The starting design was a nanobody that sat against an archaeal transcription elongation factor, Spt4 from a Thermoprotei archaeon, using all three CDR loops and part of its framework. All structures here were computed, and each outcome came from comparing predicted interfaces, not from measurement.

Target sequence: MPRREPLSSFLACRRCKALFSVPQKSEEPIRCPYCGSTDVSDDWEGLVIIADVNSLIAQRLNIKRPGYYAIKVR

Starting nanobody: QVQLQESGGGLVQAGGSLRLSCAVSGITFSLSDFYWYRQAPGKQRELVAIILMGGITRYADSAKGRFTISRDNTKNTVYLQMDNLKPEDTAVYYCNAIYLLTSYWGQGTQVTVSS

Residues are numbered sequentially along each chain, not by an antibody scheme. In the binder's CDR3, Leu101 lay against the target's Leu7, Phe10, Trp44, Leu47 and Tyr68. In CDR2, Met53 covered the target's Ile49, Ala51 and Pro66 through Tyr68, while Leu52, Ile56 and Arg58 gathered around the target loop carrying Pro33 and Tyr34. In CDR1, Tyr35 hydrogen-bonded to the backbone of target Ser21. The binder's Leu31 and Leu100 each made a backbone hydrogen bond with target Tyr68.

Each trial made replacements in the reference, the best binder so far, beginning with this design.

## Trial 1: Gly54, Ile98 and Leu101

Gly54 to Ser, Ile98 to Val and Leu101 to Phe together gave a predicted loss of affinity. Gly54 had only grazed target Pro66, Ile98 had rested on target Phe10 and Ser21, and Leu101 had filled the hydrophobic patch nearby. Shortening one CDR3 side chain while enlarging another may have spoiled the fit, but the variant could not be placed reliably.

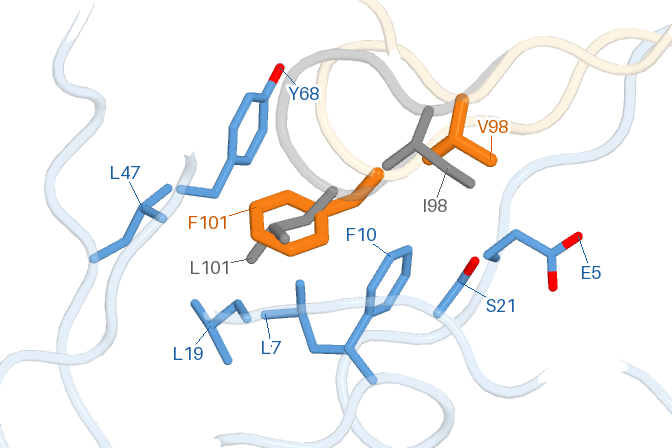
Binder Leu101 to Phe and Ile98 to Val near target Phe10, Ser21, Leu47 and Tyr68, with old side chains gray, new ones orange and target residues blue. The close-ups each come from a single predicted structure, whose polar contacts are dashed; only those that persist from model to model count as bonds in the text.

## Trial 2: Gly54 and Tyr99

Replacing Gly54 with Asp and Tyr99 with Arg was expected to reduce affinity sharply. Both had been marginal contacts, with target Pro66 and Tyr68 respectively, so lost packing explained little. Charges at the edge of a nonpolar interface can be costly, though no dependable pose emerged to test that idea.

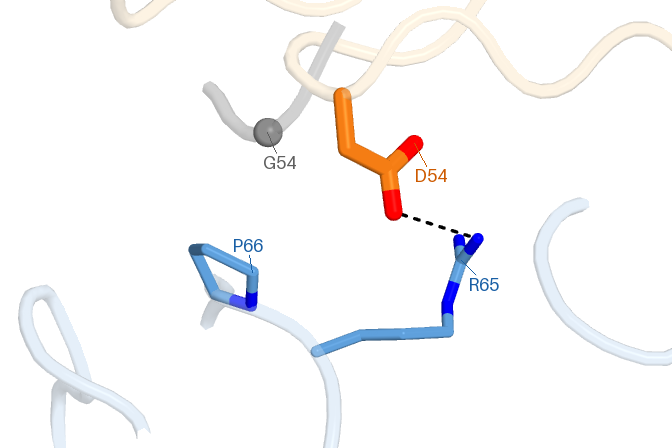
Binder Gly54 to Asp beside target Arg65 and Pro66.

## Trial 3: Tyr35 and Ile98

A large predicted loss followed Tyr35 to Phe with Ile98 to Leu. Phe lacks the hydroxyl that presumably made Tyr35's bond to the target Ser21 backbone, and Leu moves the branch point of the side chain that had met target Phe10 and Ser21. Either could have mattered, and the new arrangement remained uncertain.

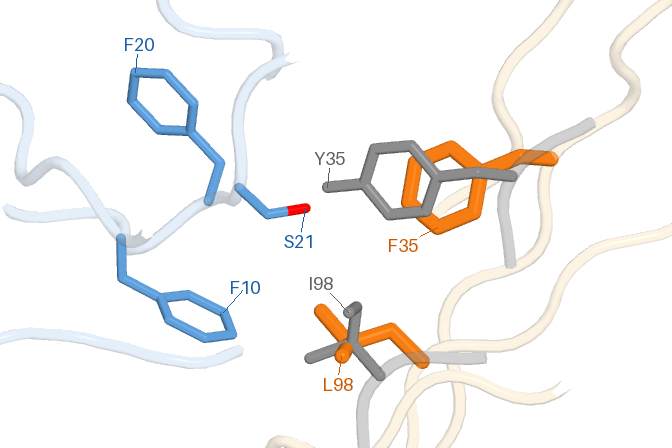
Binder Ile98 to Leu and Tyr35 to Phe near target Phe10, Phe20 and Ser21.

## Trial 4: Arg58 and Leu100

Arg58 to Glu, paired with Leu100 to Pro, was expected to reduce affinity. Arg58 had lain against target Pro33 and hydrogen-bonded to its backbone, whereas Glu cannot donate to a carbonyl. Pro has no amide hydrogen and restricts the chain, which could have disturbed Leu100's backbone bond to target Tyr68. No convincing pose was found.

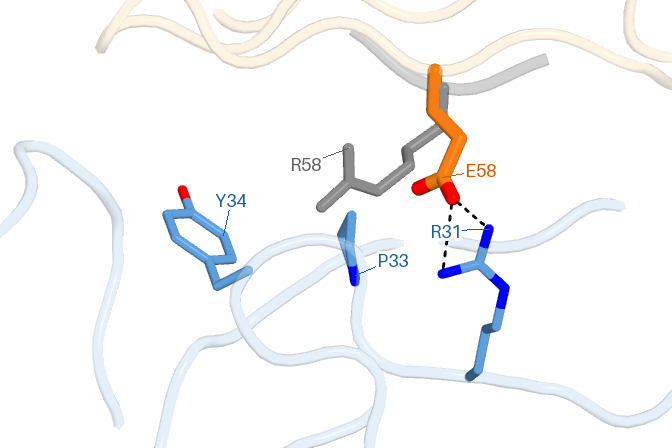
Binder Arg58 to Glu beside target Arg31, Pro33 and Tyr34.

## Trial 5: Tyr35 and Gly54

Combining Tyr35 to Phe with Gly54 to Asp produced a large predicted loss. The pair removed the hydroxyl near target Ser21 and put a charge where flexible glycine had brushed target Pro66. The complex was again unresolved, and since neither replacement had been tried alone, their effects could not be separated.

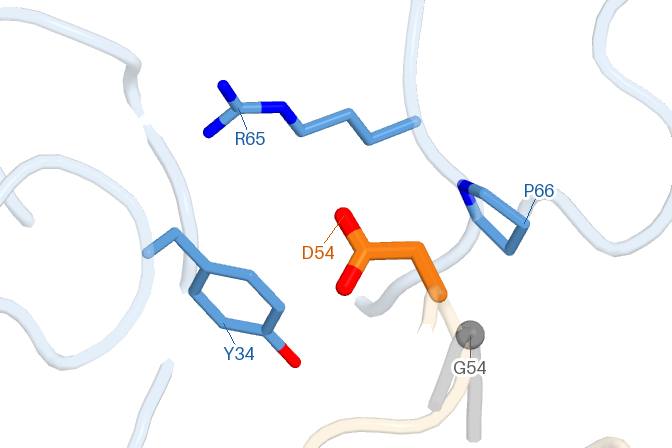
Binder Gly54 to Asp with target Tyr34, Arg65 and Pro66.

## Trial 6: Asp33, Tyr35 and Leu101

With Asp33 to Lys, Tyr35 to Asn and Leu101 to Met, predicted affinity fell steeply. Lys reversed a charge on the fringe of target Tyr68. Asn can hydrogen-bond but probably lacked Tyr35's reach toward target Ser21, and Met put a floppier chain on the hydrophobic patch. The pose was too uncertain to assign blame.

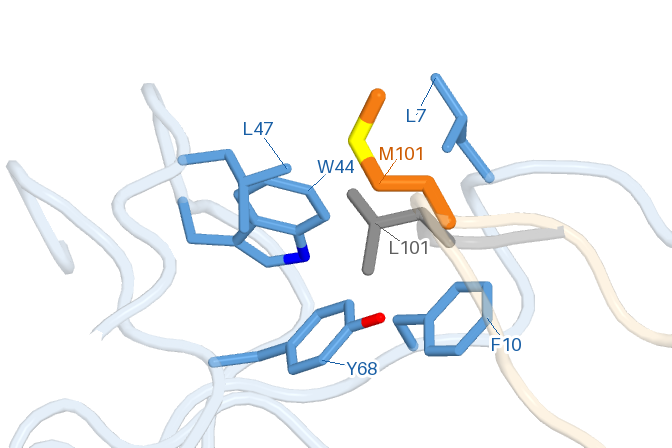
Binder Leu101 to Met, overlaid on the earlier design's pose, among target Leu7, Phe10, Trp44, Leu47 and Tyr68.

## Trial 7: Gly54 and Thr102

Gly54 to Arg and Thr102 to Ile were expected to reduce affinity greatly. Thr102 had leaned on target Arg4, and Ile removed its hydroxyl. No reliable placement emerged. Ser, Asp and Arg at binder position 54 had now all accompanied losses, hinting that the loop near target Pro66 benefited from glycine's smallness or flexibility.

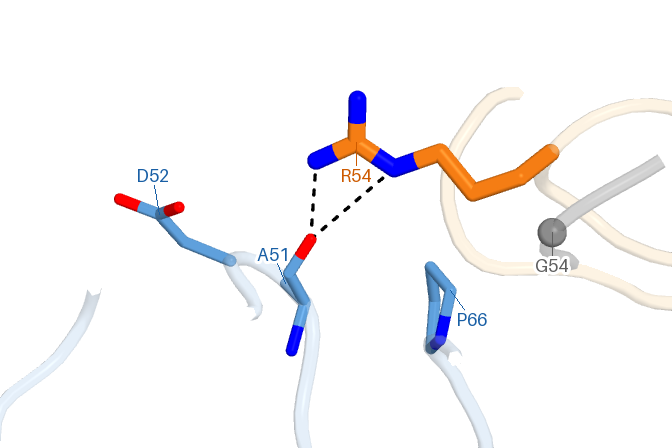
Binder Gly54 to Arg near target Ala51, Asp52 and Pro66.

## Trial 8: Ile98, Tyr99 and Tyr104

Ile98 to Phe, Tyr99 to Ile and Tyr104 to Phe, all in CDR3, brought a large predicted loss. The tyrosines had only skimmed target Tyr68 and Pro2, respectively. Ile98 had been more closely engaged, and a ring may have fitted poorly against target Phe10 and Ser21, though the variant had no trustworthy pose.

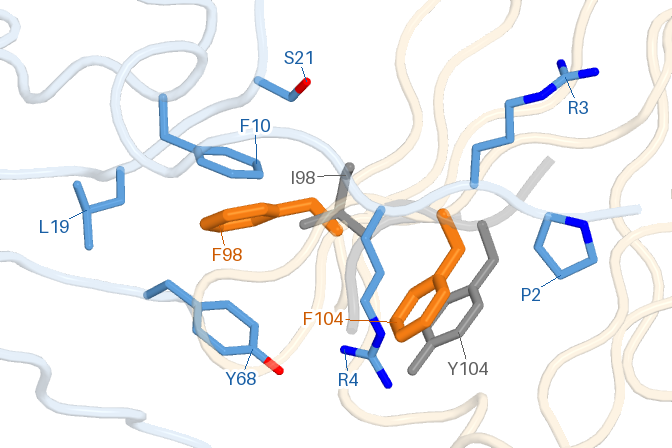
Binder Ile98 to Phe and Tyr104 to Phe with target residues including Pro2, Arg4, Phe10 and Ser21.

## Trial 9: Asp33 and Ser103

Asp33 to Ser with Ser103 to Gly left predicted affinity essentially unchanged, and the reference was kept. Position 33 gave up its faint contact with target Tyr68, and position 103 went from resting on target Glu5 to grazing Arg4 and Glu5. Binder Trp105 picked up target Arg3, while Leu101 lost target Trp44. Neither original side chain appeared essential.

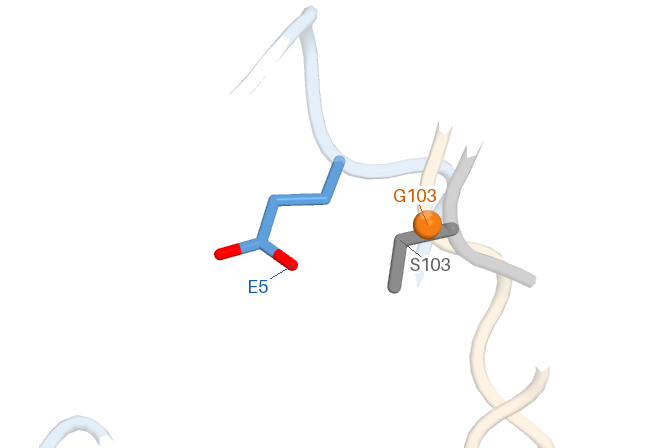
Binder Ser103 to Gly beside target Glu5.

## Trial 10: Arg58, Tyr99 and Leu101

The combination of Arg58 to Leu, Tyr99 to Arg and Leu101 to Pro was expected to reduce affinity severely. Leu could not reproduce Arg58's bond to the target Pro33 backbone, Arg added charge near target Tyr68, and Pro offered less reach into the hydrophobic patch. Without a credible pose, these remained possible causes only.

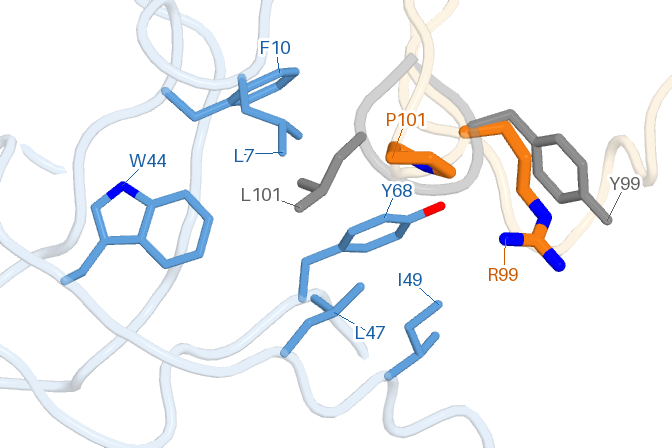
Binder Leu101 to Pro and Tyr99 to Arg, overlaid on the earlier design's pose, near target Phe10, Trp44, Leu47 and Tyr68.

## Trial 11: Leu52 and Leu100

Leu52 to Trp and Leu100 to Val gave a large predicted gain, and this variant became the reference. Leu52 had contacted target Pro33 and Tyr34, whereas the broader indole spanned Val22 and Pro33, plausibly covering that nonpolar surface better. Val100 kept the backbone bond to target Tyr68.

Farther along CDR3, binder Ser103 and Trp105 formed hydrogen bonds with target Glu5, and Tyr104 met target Arg4. Arg58 stopped packing on target Pro33 and now bonded to the Arg31 backbone, while Ile98 left target Ser21. The gain belonged to the pair, since neither replacement was tested alone.

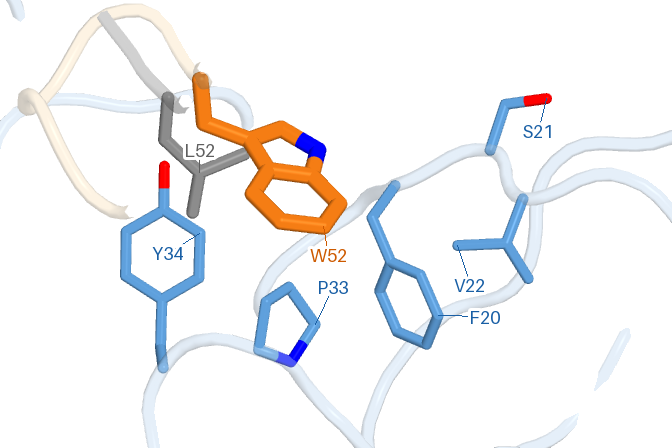
Binder Leu52 to Trp among target Phe20, Ser21, Val22, Pro33 and Tyr34.

## Trial 12: Ile98, Val100 and Leu101

Against the new reference, Ile98 to Phe, Val100 to Ile and Leu101 to Pro caused a large predicted loss. Phe98 added target Leu7 and Ser21 to its Phe10 contact, and Ile100 packed against Phe10 and Tyr68 but lacked the backbone bond. Pro101 withdrew from the hydrophobic patch, merely brushing target Leu7. Binder Trp52 also lost target Val22. The added packing apparently could not compensate.

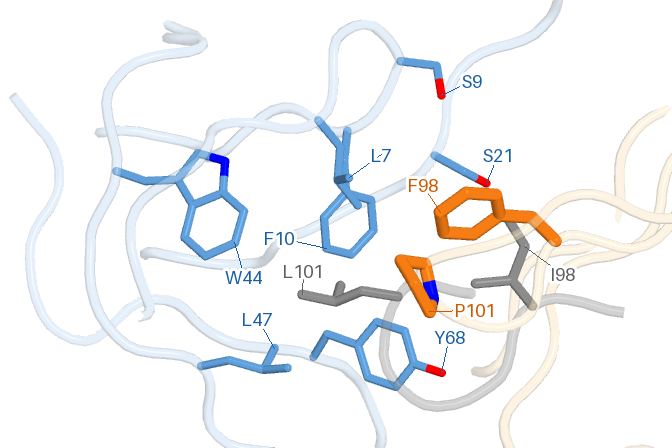
Binder Leu101 to Pro and Ile98 to Phe near target Leu7, Phe10, Trp44, Leu47 and Tyr68.

## Trial 13: Met53 and Ile56

Met53 to Val together with Ile56 to Leu was expected to reduce affinity substantially. Leu56 retained target Pro33 and Tyr34, but the short Val53 kept only Pro66 and Gly67, losing Ile49 and Tyr68. Binder Leu31 moved against target Ile49 and Ala51, while Trp52 lost target Val22 and Leu101 lost target Tyr68. Methionine's missing reach seemed the likelier cause.

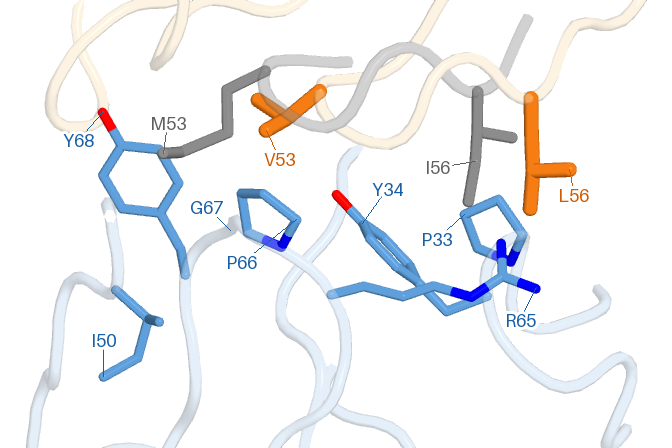
Binder Met53 to Val and Ile56 to Leu with target Pro33, Tyr34, Pro66, Gly67 and Tyr68.

## Trial 14: Arg58, Tyr99 and Leu101

Predicted affinity dropped far below the reference with Arg58 to Tyr, Tyr99 to Val and Leu101 to Phe. Tyr58 bonded to target Glu28 in place of the Arg31 backbone, and position 99 stayed peripheral. Phe101 held target Phe10, Trp44 and Leu47 but missed Tyr68. Binder Tyr37 and Trp52 lost target Pro23 and Val22, respectively, suggesting a poorer fit beyond the replaced sites.

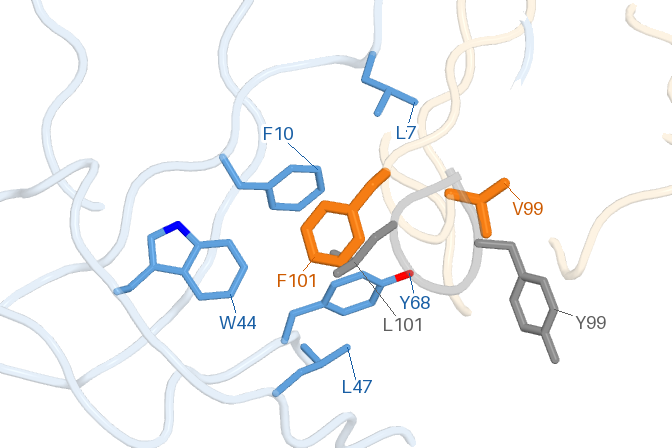
Binder Leu101 to Phe and Tyr99 to Val near target Leu7, Phe10, Trp44, Leu47 and Tyr68.

## Trial 15: Gly55, Ile56 and Ser103

Gly55 to Asp, Ile56 to Val and Ser103 to Pro were expected to enhance affinity, and all three were carried into the reference. Asp55, like the glycine, had no lasting target contact. The smaller Val56 still met target Pro33 and Tyr34, and binder Met53 gained target Ala51.

Pro103 gave up the backbone bond to target Glu5 and the contact with Leu7, and neighboring CDR3 residues released target Arg4 and Glu5. The contacts did not readily explain the gain, but they suggested that gripping the target's N-terminal stretch was dispensable.

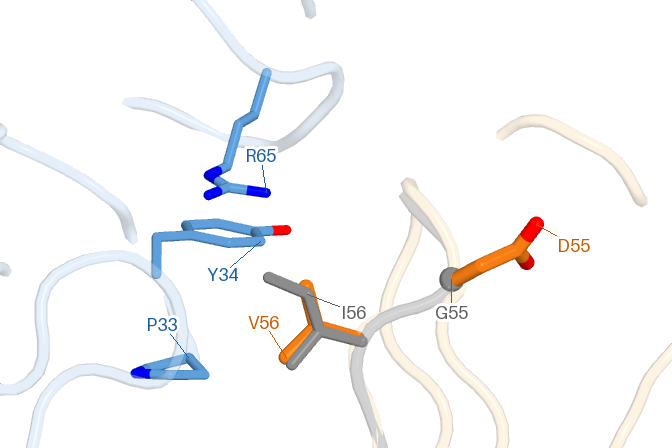
Binder Ile56 to Val and Gly55 to Asp near target Pro33, Tyr34 and Arg65.

## Trial 16: Arg58 and Ile98

Arg58 to Ser plus Ile98 to Val led to a large predicted loss. Val98 still touched target Phe10, but Ser58 made no persistent contact, presumably being too short to reach the target Arg31 backbone. Binder Tyr35 lost both its bond and its packing with target Ser21, and Trp52 lost target Val22.

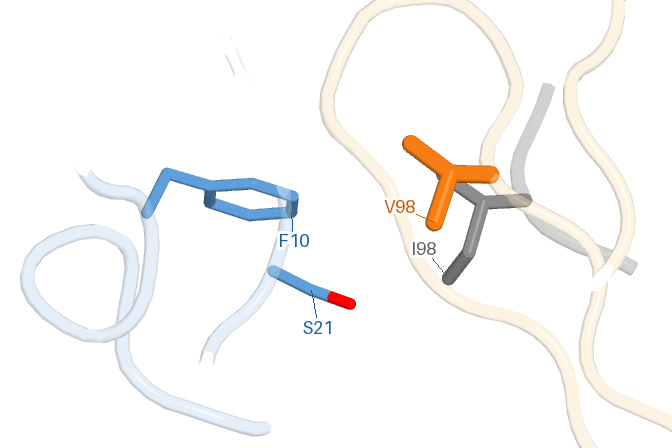
Binder Ile98 to Val beside target Phe10 and Ser21.

## Trial 17: Arg58, Tyr99 and Leu101

Arg58 to Gly, Tyr99 to Phe and Leu101 to Ile were expected to reduce affinity considerably. Gly58 lost the bond to target Arg31, while Phe99 remained marginal. Ile101 kept target Phe10 but not Leu47 or Tyr68, suggesting that shape mattered as well as hydrophobicity. The binder shifted, with Tyr37 leaving target Pro23 and Trp52 leaving target Val22.

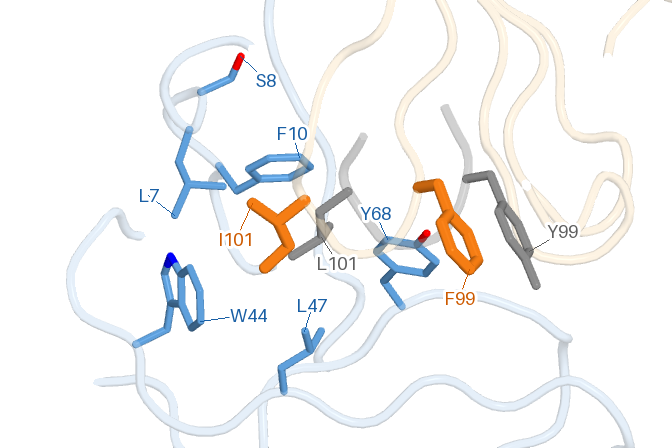
Binder Leu101 to Ile and Tyr99 to Phe near target Phe10, Trp44, Leu47 and Tyr68.

## Trial 18: Trp52 and Met53

Returning Trp52 to Leu while changing Met53 to Ile gave a large predicted loss. Trp52 had covered target Phe20, Val22 and Pro33, whereas Leu fell back to Pro33 and Tyr34. Ile53 kept a backbone bond to target Tyr34 and its hold on Pro66 through Tyr68, but lost Ile49 and Ala51. The pose moved, and Arg58 switched its bond back to target Pro33. Both replacements cost nonpolar coverage, so either could have contributed.

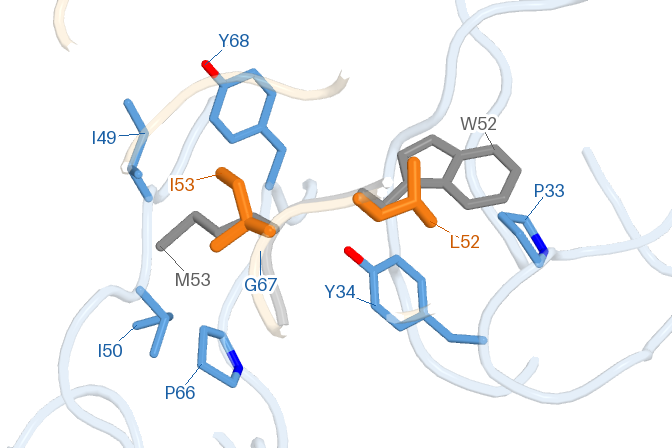
Binder Met53 to Ile and Trp52 to Leu with target Pro33, Tyr34, Ile49, Pro66 and Tyr68.

## The final design

The best design came from trial 15 and carried Trp52, Asp55, Val56, Val100 and Pro103. Its interface was modelled with confidence and represented a large predicted gain over the start.

Final nanobody: QVQLQESGGGLVQAGGSLRLSCAVSGITFSLSDFYWYRQAPGKQRELVAIIWMGDVTRYADSAKGRFTISRDNTKNTVYLQMDNLKPEDTAVYYCNAIYVLTPYWGQGTQVTVSS

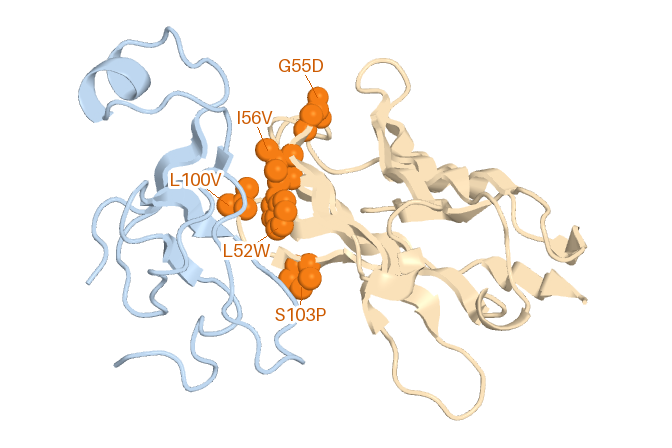
The whole final complex, with the target pale blue, the binder pale orange and side chains that differ from the start as orange spheres.

## What this target wants

The predictions favored well-fitted hydrophobic side chains at three binder positions: a broad Trp52 over target Phe20, Val22 and Pro33; a long, flexible Met53 reaching Ile49, Ala51 and Pro66 through Tyr68; and Leu101 against Phe10, Leu47 and Tyr68. Smaller aliphatic residues supported them, with Val56 on target Pro33 and Tyr34 and Ile98 on target Phe10.

The favored polar contacts mostly involved backbone atoms. Binder Tyr35 and Arg58 reached the backbones of target Ser21 and Arg31, respectively, while Leu31 and Val100 made backbone bonds with target Tyr68. From the framework, Tyr37 and Leu47 rested on target Pro23, and Gln44 bonded to target Lys25.

The predictions argued against shorter, branched residues at binder position 53, reshaping Ile98 or Leu101, and replacing Tyr35 or Arg58. Changes at Gly54 and Tyr99 also always accompanied predicted losses, despite their slight contacts. Because every trial combined replacements, these preferences remained inferences. Binder positions 55 and 103, which made no lasting target contact in the final design, appeared to leave more room for change.